The target was a LytTR family DNA-binding domain-containing protein from Actinomycetaceae, possibly just one domain of it, and the binder was a nanobody. The site spanned helices, strands and loops, mixing charged side chains with hydrophobic patches and exposed backbone. All structures and outcomes here were predicted by a model, and none was checked by experiment.

Target sequence: MKLTVVISPEYDESLITVTAPEMTDEIRRIMDFAAGEDFQIRYCESETERNLSGHGKTRIVGSRGTDAVILAPREVQAFFTREKAVYAFARGGEWKIRLRLCELEKLPDPDGNFIRISQSELVNLRAVEKLDLSISGTVTVFLKNGHKFYVSRRCLKAFKKAVGL

Starting nanobody: QVQLVETGGGLVQAGGSLRLSCAASGSTSFILKNGWFRQAPGKEREFVATIRWSDGSTYYADSVKGRFTISRDNGKNMVYLQMHSLKPEDTAIYYCAAQRLFPSGDLGEYDYWGQGTQVTVSS

Structure prediction before any mutation:
Amino acid sequence: MKLTVVISPEYDESLITVTAPEMTDEIRRIMDFAAGEDFQIRYCESETERNLSGHGKTRIVGSRGTDAVILAPREVQAFFTREKAVYAFARGGEWKIRLRLCELEKLPDPDGNFIRISQSELVNLRAVEKLDLSISGTVTVFLKNGHKFYVSRRCLKAFKKAVGL
Amino acid sequence: QVQLVETGGGLVQAGGSLRLSCAASGSTSFILKNGWFRQAPGKEREFVATIRWSDGSTYYADSVKGRFTISRDNGKNMVYLQMHSLKPEDTAIYYCAAQRLFPSGDLGEYDYWGQGTQVTVSS
């Protein structure tokens, strides 16, 4: 691995970009270090290698302590905020995400079906096990992972339109 | 159940245009996303384009970006693939697909598929 450091007043912030033909243990260690710090982390794969099966190419870095994982949008059942940080439900647990909910909502990925249900929550509509409509003017969303969510009044019209209610 | 039927395939010369249609019937109110896929002889089926119902957002394979446009009608009954600047490499069977609310399978998989329509681009 080569390292080049350029210091110039023309840059507004420090940026680390790693470009490689494949994931290596060295790159993994750099990602694990960044997960232990307060870095914004983005992971991208080449579009030409992953598009044949219809799966999307977007990947999301999640962290737990000093560990980092690479999540596909299809693995994520929900995103939510807690204590001013964004988390994902995926792989049977919670992972800290260094993207804002508004960015996650707009991911250009064919595998994602995320919809905002409140100021603090996005759900994957493909992860919905059932909807409870028994109380007029409300919707409760039950996910396959056993969690339930309430659709806020501000999100209700858009949610109903998206699911065909 | 949702049934998908593709029409509009045929023979066209390179540089030409073609519009595919996908008619959906049955329980279409729960469709979340529609997609187009294609399979050339001896090759794996590949993704072409998708459109999300909730906000109308679209996503394209790099090989068709700028040449193909996916669209739908308001009632989730019709999905279209407008194809321009066709190349011999676009020759394939084209399949319409749909994802729905309450799937029984993988979150990223499509639940319904049409029988396909042949597109042949001659040089």

Numbering ran sequentially along each chain, without an antibody scheme. At the start, the binder's CDR3 loop gathered around target Arg126, while its Leu101 and Phe102 lay against target Val128 and nearby residues. CDR1, CDR2 and the framework all met the target loop containing Pro110. Each variant was made from the best design so far, which we will call the incumbent.

The first variant carried R52K and G108D, and it ranked about level with the start. In CDR2, Arg52 had only grazed the target, whereas Lys52 hydrogen-bonded to the backbone of target Asp109 and Gly112 and rested on Pro110. In CDR3, Asp108 added a backbone hydrogen bond to target Arg126. Other contacts rearranged, with binder Phe47 and Thr50 leaving target Pro110, so gains and losses may have cancelled. Neither edit was kept.

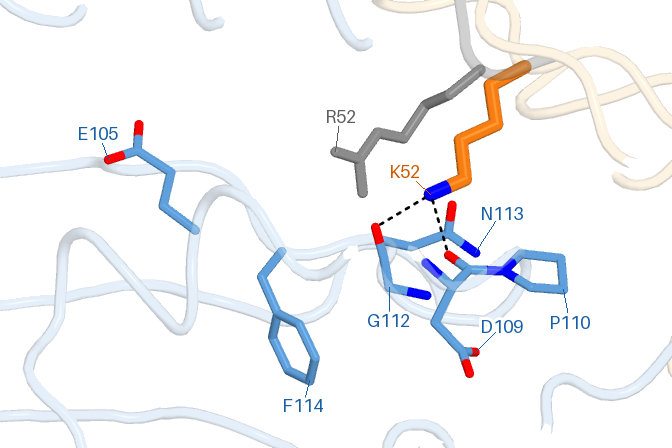
R52K beside target Asp109, Pro110 and Gly112, with the old side chain gray, the new one orange and target residues blue. Here and below, any dashes link polar atoms that lie close in one sampled model; only those that persist from model to model count as bonds in the text.

With S29E, F30W, F102K and E109Y, the design came out far behind in the prediction. The CDR1 positions had been peripheral, but Phe102 had covered target Val128 through Leu131, and Glu109 had made a backbone hydrogen bond to target Arg126. The variant could not be placed reliably. Putting a charged lysine on a partly hydrophobic patch was one plausible cause.

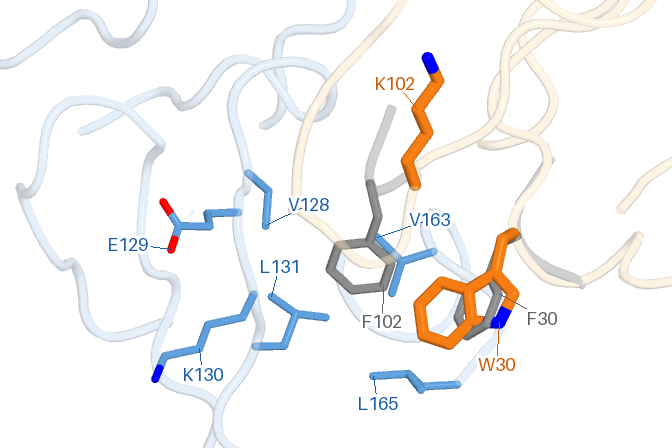
F102K and F30W overlaid on the earlier pose, with target Val128 through Leu131 and Val163.

L32I and L107F together were strongly disfavored by the calculation. In CDR1, Leu32 had leaned on target Leu125 and Arg126, and in CDR3, Leu107 had fitted against target Arg74, Arg126 and Ala127. No dependable complex emerged. Both replacements were still hydrophobic, which suggested that shape mattered at one position or both.

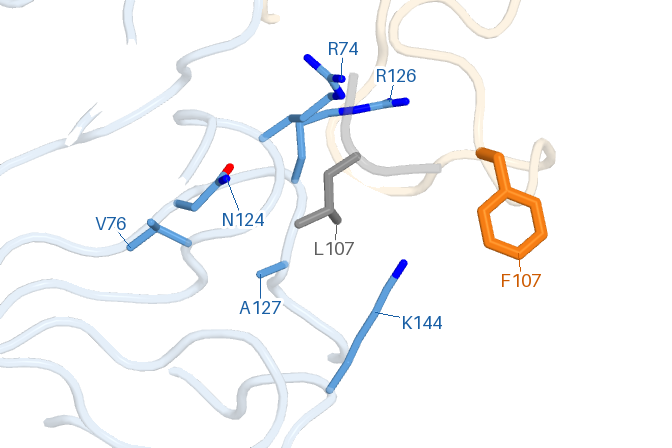
L107F overlaid on the earlier pose, with target Arg74, Arg126 and Ala127.

A variant with P103E and D111Y, both in CDR3, ranked far lower. Pro103 had touched target Arg126 and formed a backbone hydrogen bond to target Lys144, while the binder's Asp111 had made a salt bridge with that same arginine. The new contacts were uncertain, but tyrosine could not supply the negative charge, and losing proline may have loosened the loop.

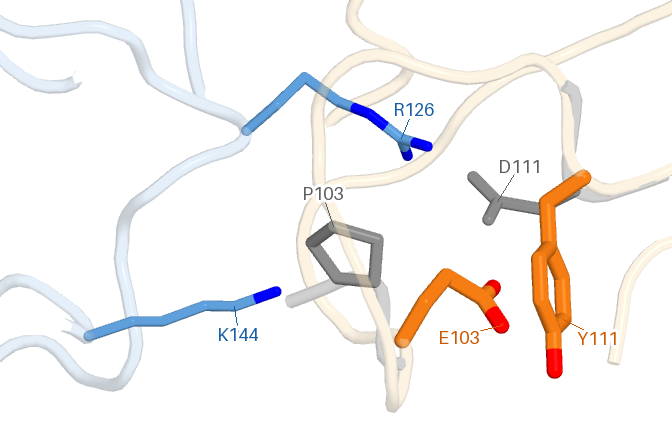
P103E and D111Y overlaid on the earlier pose, with target Arg126 and Lys144.

In CDR1, F30I and K33N were tried, and predicted affinity decreased sharply. Phe30 had only brushed target Val163, but Lys33 had hydrogen-bonded to the backbone of target Pro110 and Gly112. Asparagine may have been too short to reach that loop, though there was no trustworthy structure to show it.

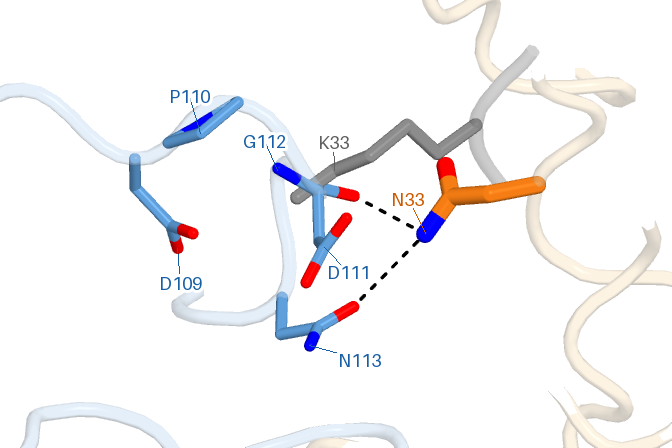
K33N with the target loop from Asp109 through Asn113.

The combination of T50I, F102W, L107H and D111Y was far inferior by the score, with no clear binding geometry. In CDR2, Thr50 had sat against target Pro110. The other edits enlarged the ring beside target Val128, made a hydrophobic contact more polar and removed the charge paired with target Arg126. Any of these could have contributed.

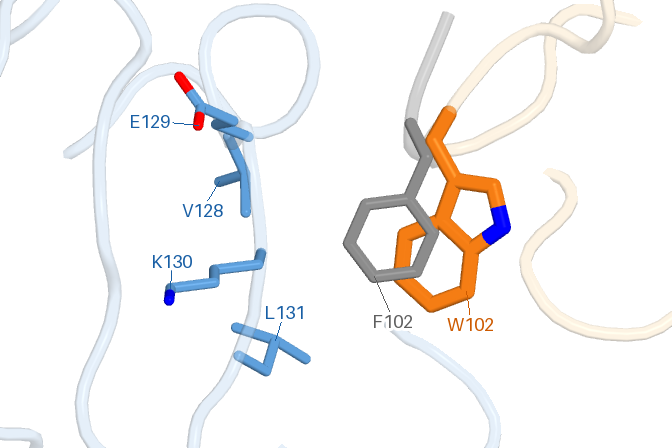
F102W overlaid on the earlier pose, with target Val128 through Leu131.

Next came S54D and Y59I in CDR2, and the variant ranked much lower. Ser54 had contacted target Ala162, and Tyr59 had lain against target Pro108 and Pro110. The model settled on no convincing arrangement. Since aromatic rings tend to stack well on proline, losing the tyrosine may have hurt, as might placing a charge beside alanine.

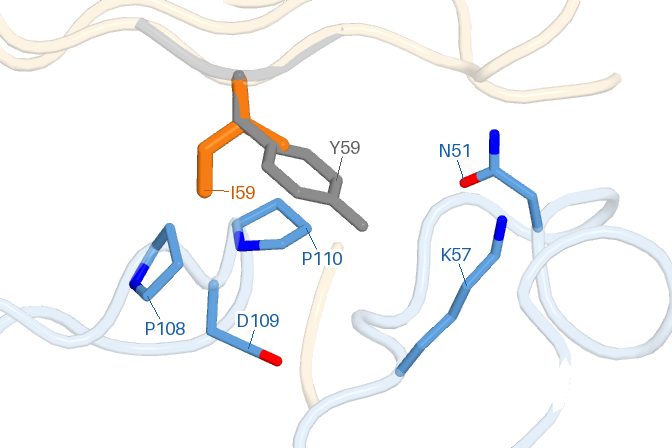
Y59I overlaid on the earlier pose, with target Pro108, Asp109 and Pro110.

Pairing F102M with L107V greatly decreased predicted affinity. These CDR3 edits kept the hydrophobic character, but removed the ring along target Val128 through Leu131 and shortened the side chain by target Arg126 and Ala127. With the placement unresolved, poorer filling of those surfaces was only an inference.

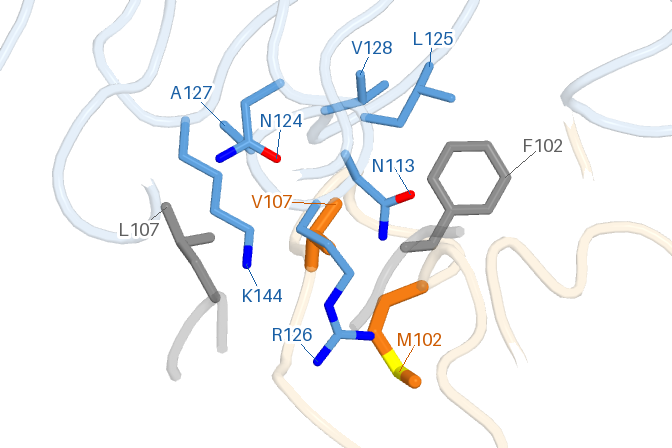
L107V and F102M overlaid on the earlier pose, with target Arg126, Ala127 and Val128.

The variant bearing L32M and L107A came out far behind the incumbent in the prediction and lacked a reliable docking position. Both leucines had touched target Arg126. Methionine offered a more flexible chain and alanine a much smaller one, so the fit around that arginine may have suffered.

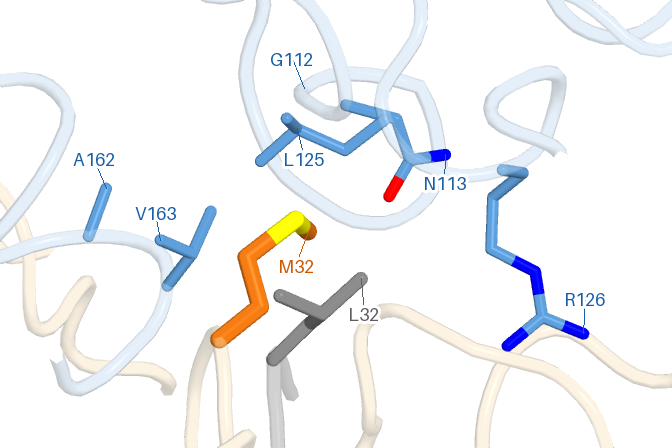
L32M with target Leu125, Arg126 and Val163.

G105S and Y110R, in CDR3, were heavily disfavored by the calculation. Gly105 had made only glancing contact with target Lys144, as had Tyr110 with target Pro110. Those contacts did not explain the result, and the variant gave no credible complex to inspect.

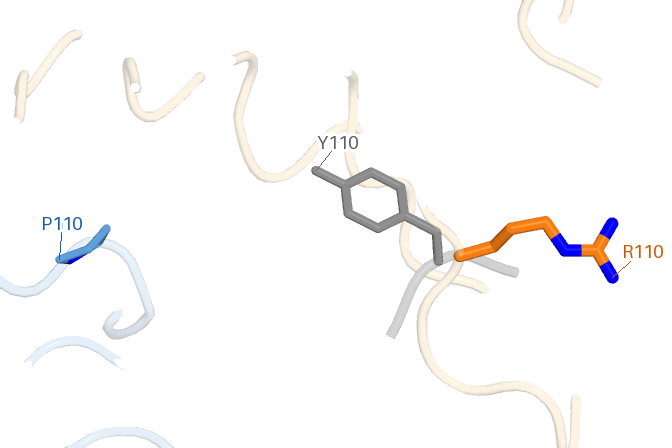
Y110R with target Pro110.

With F102N and P103S, the design was much inferior by the score. Small polar residues replaced the ring beside target Val128 through Leu131 and the proline against target Arg126. Where they ended up was unclear, but reduced hydrophobic contact and a floppier CDR3 were both reasonable explanations. The starting design was still the incumbent.

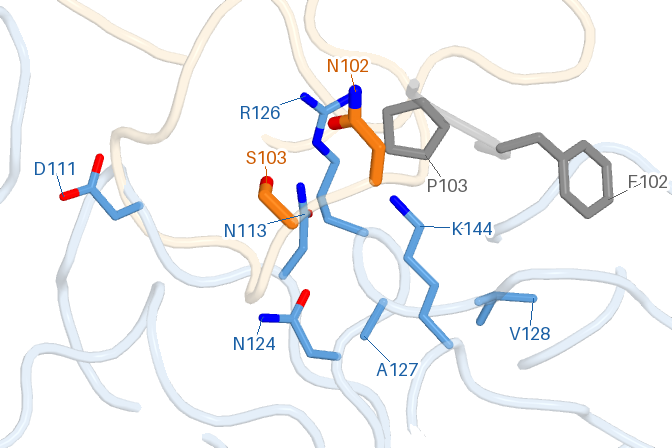
F102N and P103S overlaid on the earlier pose, with target Arg126, Val128 and Lys144.

A variant with R52K, P103K, D106P and E109G ranked higher and became the incumbent. The binder shifted on the target. Lys52 again hydrogen-bonded to the backbone of target Asp109 and Gly112, while Lys103 kept the backbone bond to target Lys144 but gave up proline's contact with Arg126. Pro106 preserved a backbone bond to target Arg126 and reached target Glu10 and Tyr11. Gly109 lost its position's backbone bond to the arginine, but binder Ser104 gained one.

Some contacts went too, including that of binder Phe102 with target Val128. Proline and glycine may have reshaped CDR3 favorably, but no single edit could take the credit, and all four were carried forward.

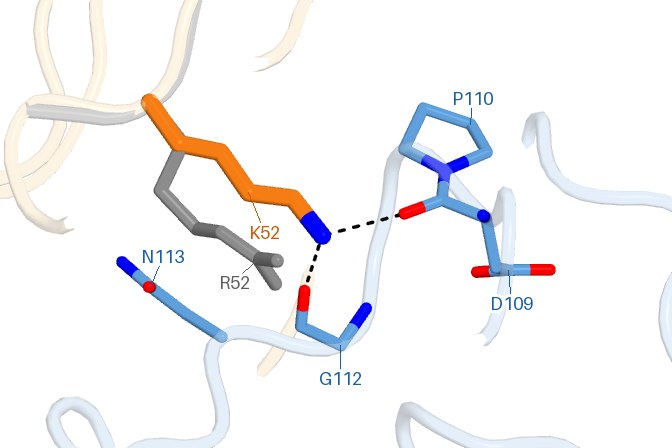
R52K with target Asp109, Pro110, Gly112 and Asn113, the old binder overlaid on the new pose.

On that background, R100A and G108D came out ahead in the prediction, and both were kept. Ala100 retained the backbone hydrogen bond to target Arg126, so that bond had not needed the long side chain. Where Gly108 had hardly met the target, Asp108 formed a salt bridge with target Arg74 and a hydrogen bond to the backbone of target Gly54, although it also approached the like charge of the target's Asp111. In the framework, binder Lys76 gained a hydrogen bond to the backbone of target Ala162.

A less positive CDR3 plausibly suited the target's arginines. Yet G108D had brought neither that salt bridge nor an overall gain in the first variant, so its value may have depended on the shifted pose, or the benefit may have come from R100A.

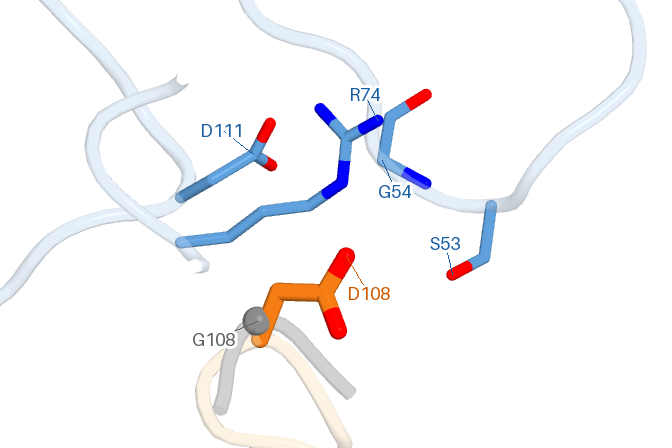
G108D with target Ser53, Gly54, Arg74 and Asp111.

When F30E and D111Y were added, predicted affinity decreased steeply, and the binding mode became uncertain. Phe30 had merely skimmed target Val163 and Gly164, whereas binder Asp111 had still been paired with target Arg126. Every variant containing D111Y had fallen far behind, which pointed to that salt bridge, although the edit was never tested alone.

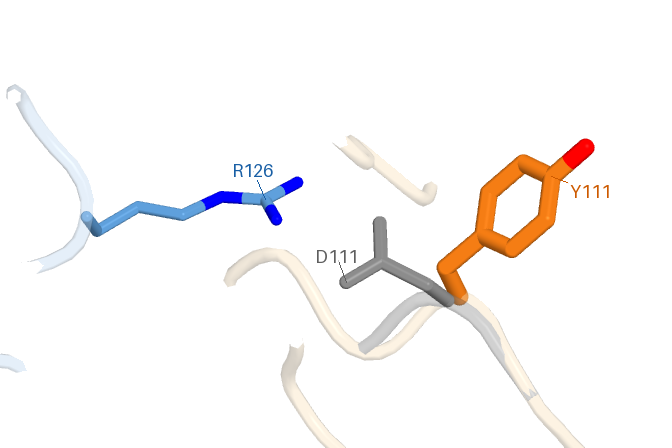
D111Y overlaid on the earlier pose, with target Arg126.

F30L, I31V, Y59R and L107R together ranked far lower than the incumbent. The CDR1 residues had made little contact, but Tyr59 had covered target Pro108 through Pro110, and Leu107 had nestled among target Arg74, Glu75, Gln77, Arg126 and Ala127. No secure placement was found. An arginine at 107 may have been repelled by the target's arginines, and the aromatic ring at 59 was gone as well.

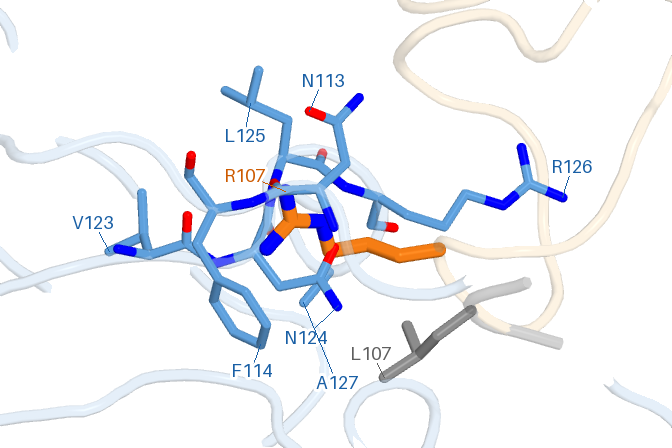
L107R overlaid on the earlier pose, with target Asn124, Leu125, Arg126 and Ala127.

The best design overall thus carried R52K, R100A, P103K, D106P, G108D and E109G. It was far superior to the start by the score, and its interface was predicted with moderate confidence.

Final nanobody: QVQLVETGGGLVQAGGSLRLSCAASGSTSFILKNGWFRQAPGKEREFVATIKWSDGSTYYADSVKGRFTISRDNGKNMVYLQMHSLKPEDTAIYYCAAQALFKSGPLDGYDYWGQGTQVTVSS

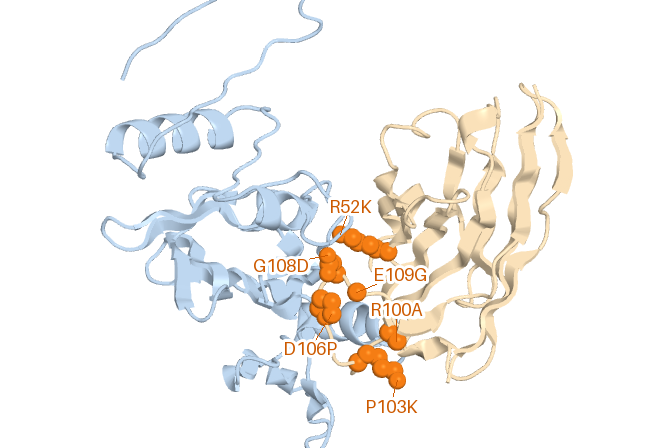
The whole final complex, with the target pale blue, the binder pale orange and side chains that differ from the start as orange spheres.

So what did this target want from a binder? The predictions favored a CDR3 that surrounded target Arg126, with backbone hydrogen bonds from binder positions 100, 104 and 106 and an aspartate at 111, plus an aspartate at 108 facing target Arg74. They favored keeping the binder's Leu32, Phe102 and Leu107 as closely fitting hydrophobic contacts, with Leu101 alongside, untested. At the target's Pro110 loop, the preferred design offered an aromatic Tyr59 and lysines at 33 and 52 that reached the backbone.

There was room for change at binder positions 100, 103, 106 and 109, whose hydrogen bonds had come from the backbone, though not every combination was tolerated. The calculation disfavored variants that resized or charged the hydrophobic contacts, shortened Lys33, replaced the binder's Asp111, or altered Gly105 and Tyr110 together. Because edits always came in groups, each of these preferences remained an inference about the individual position.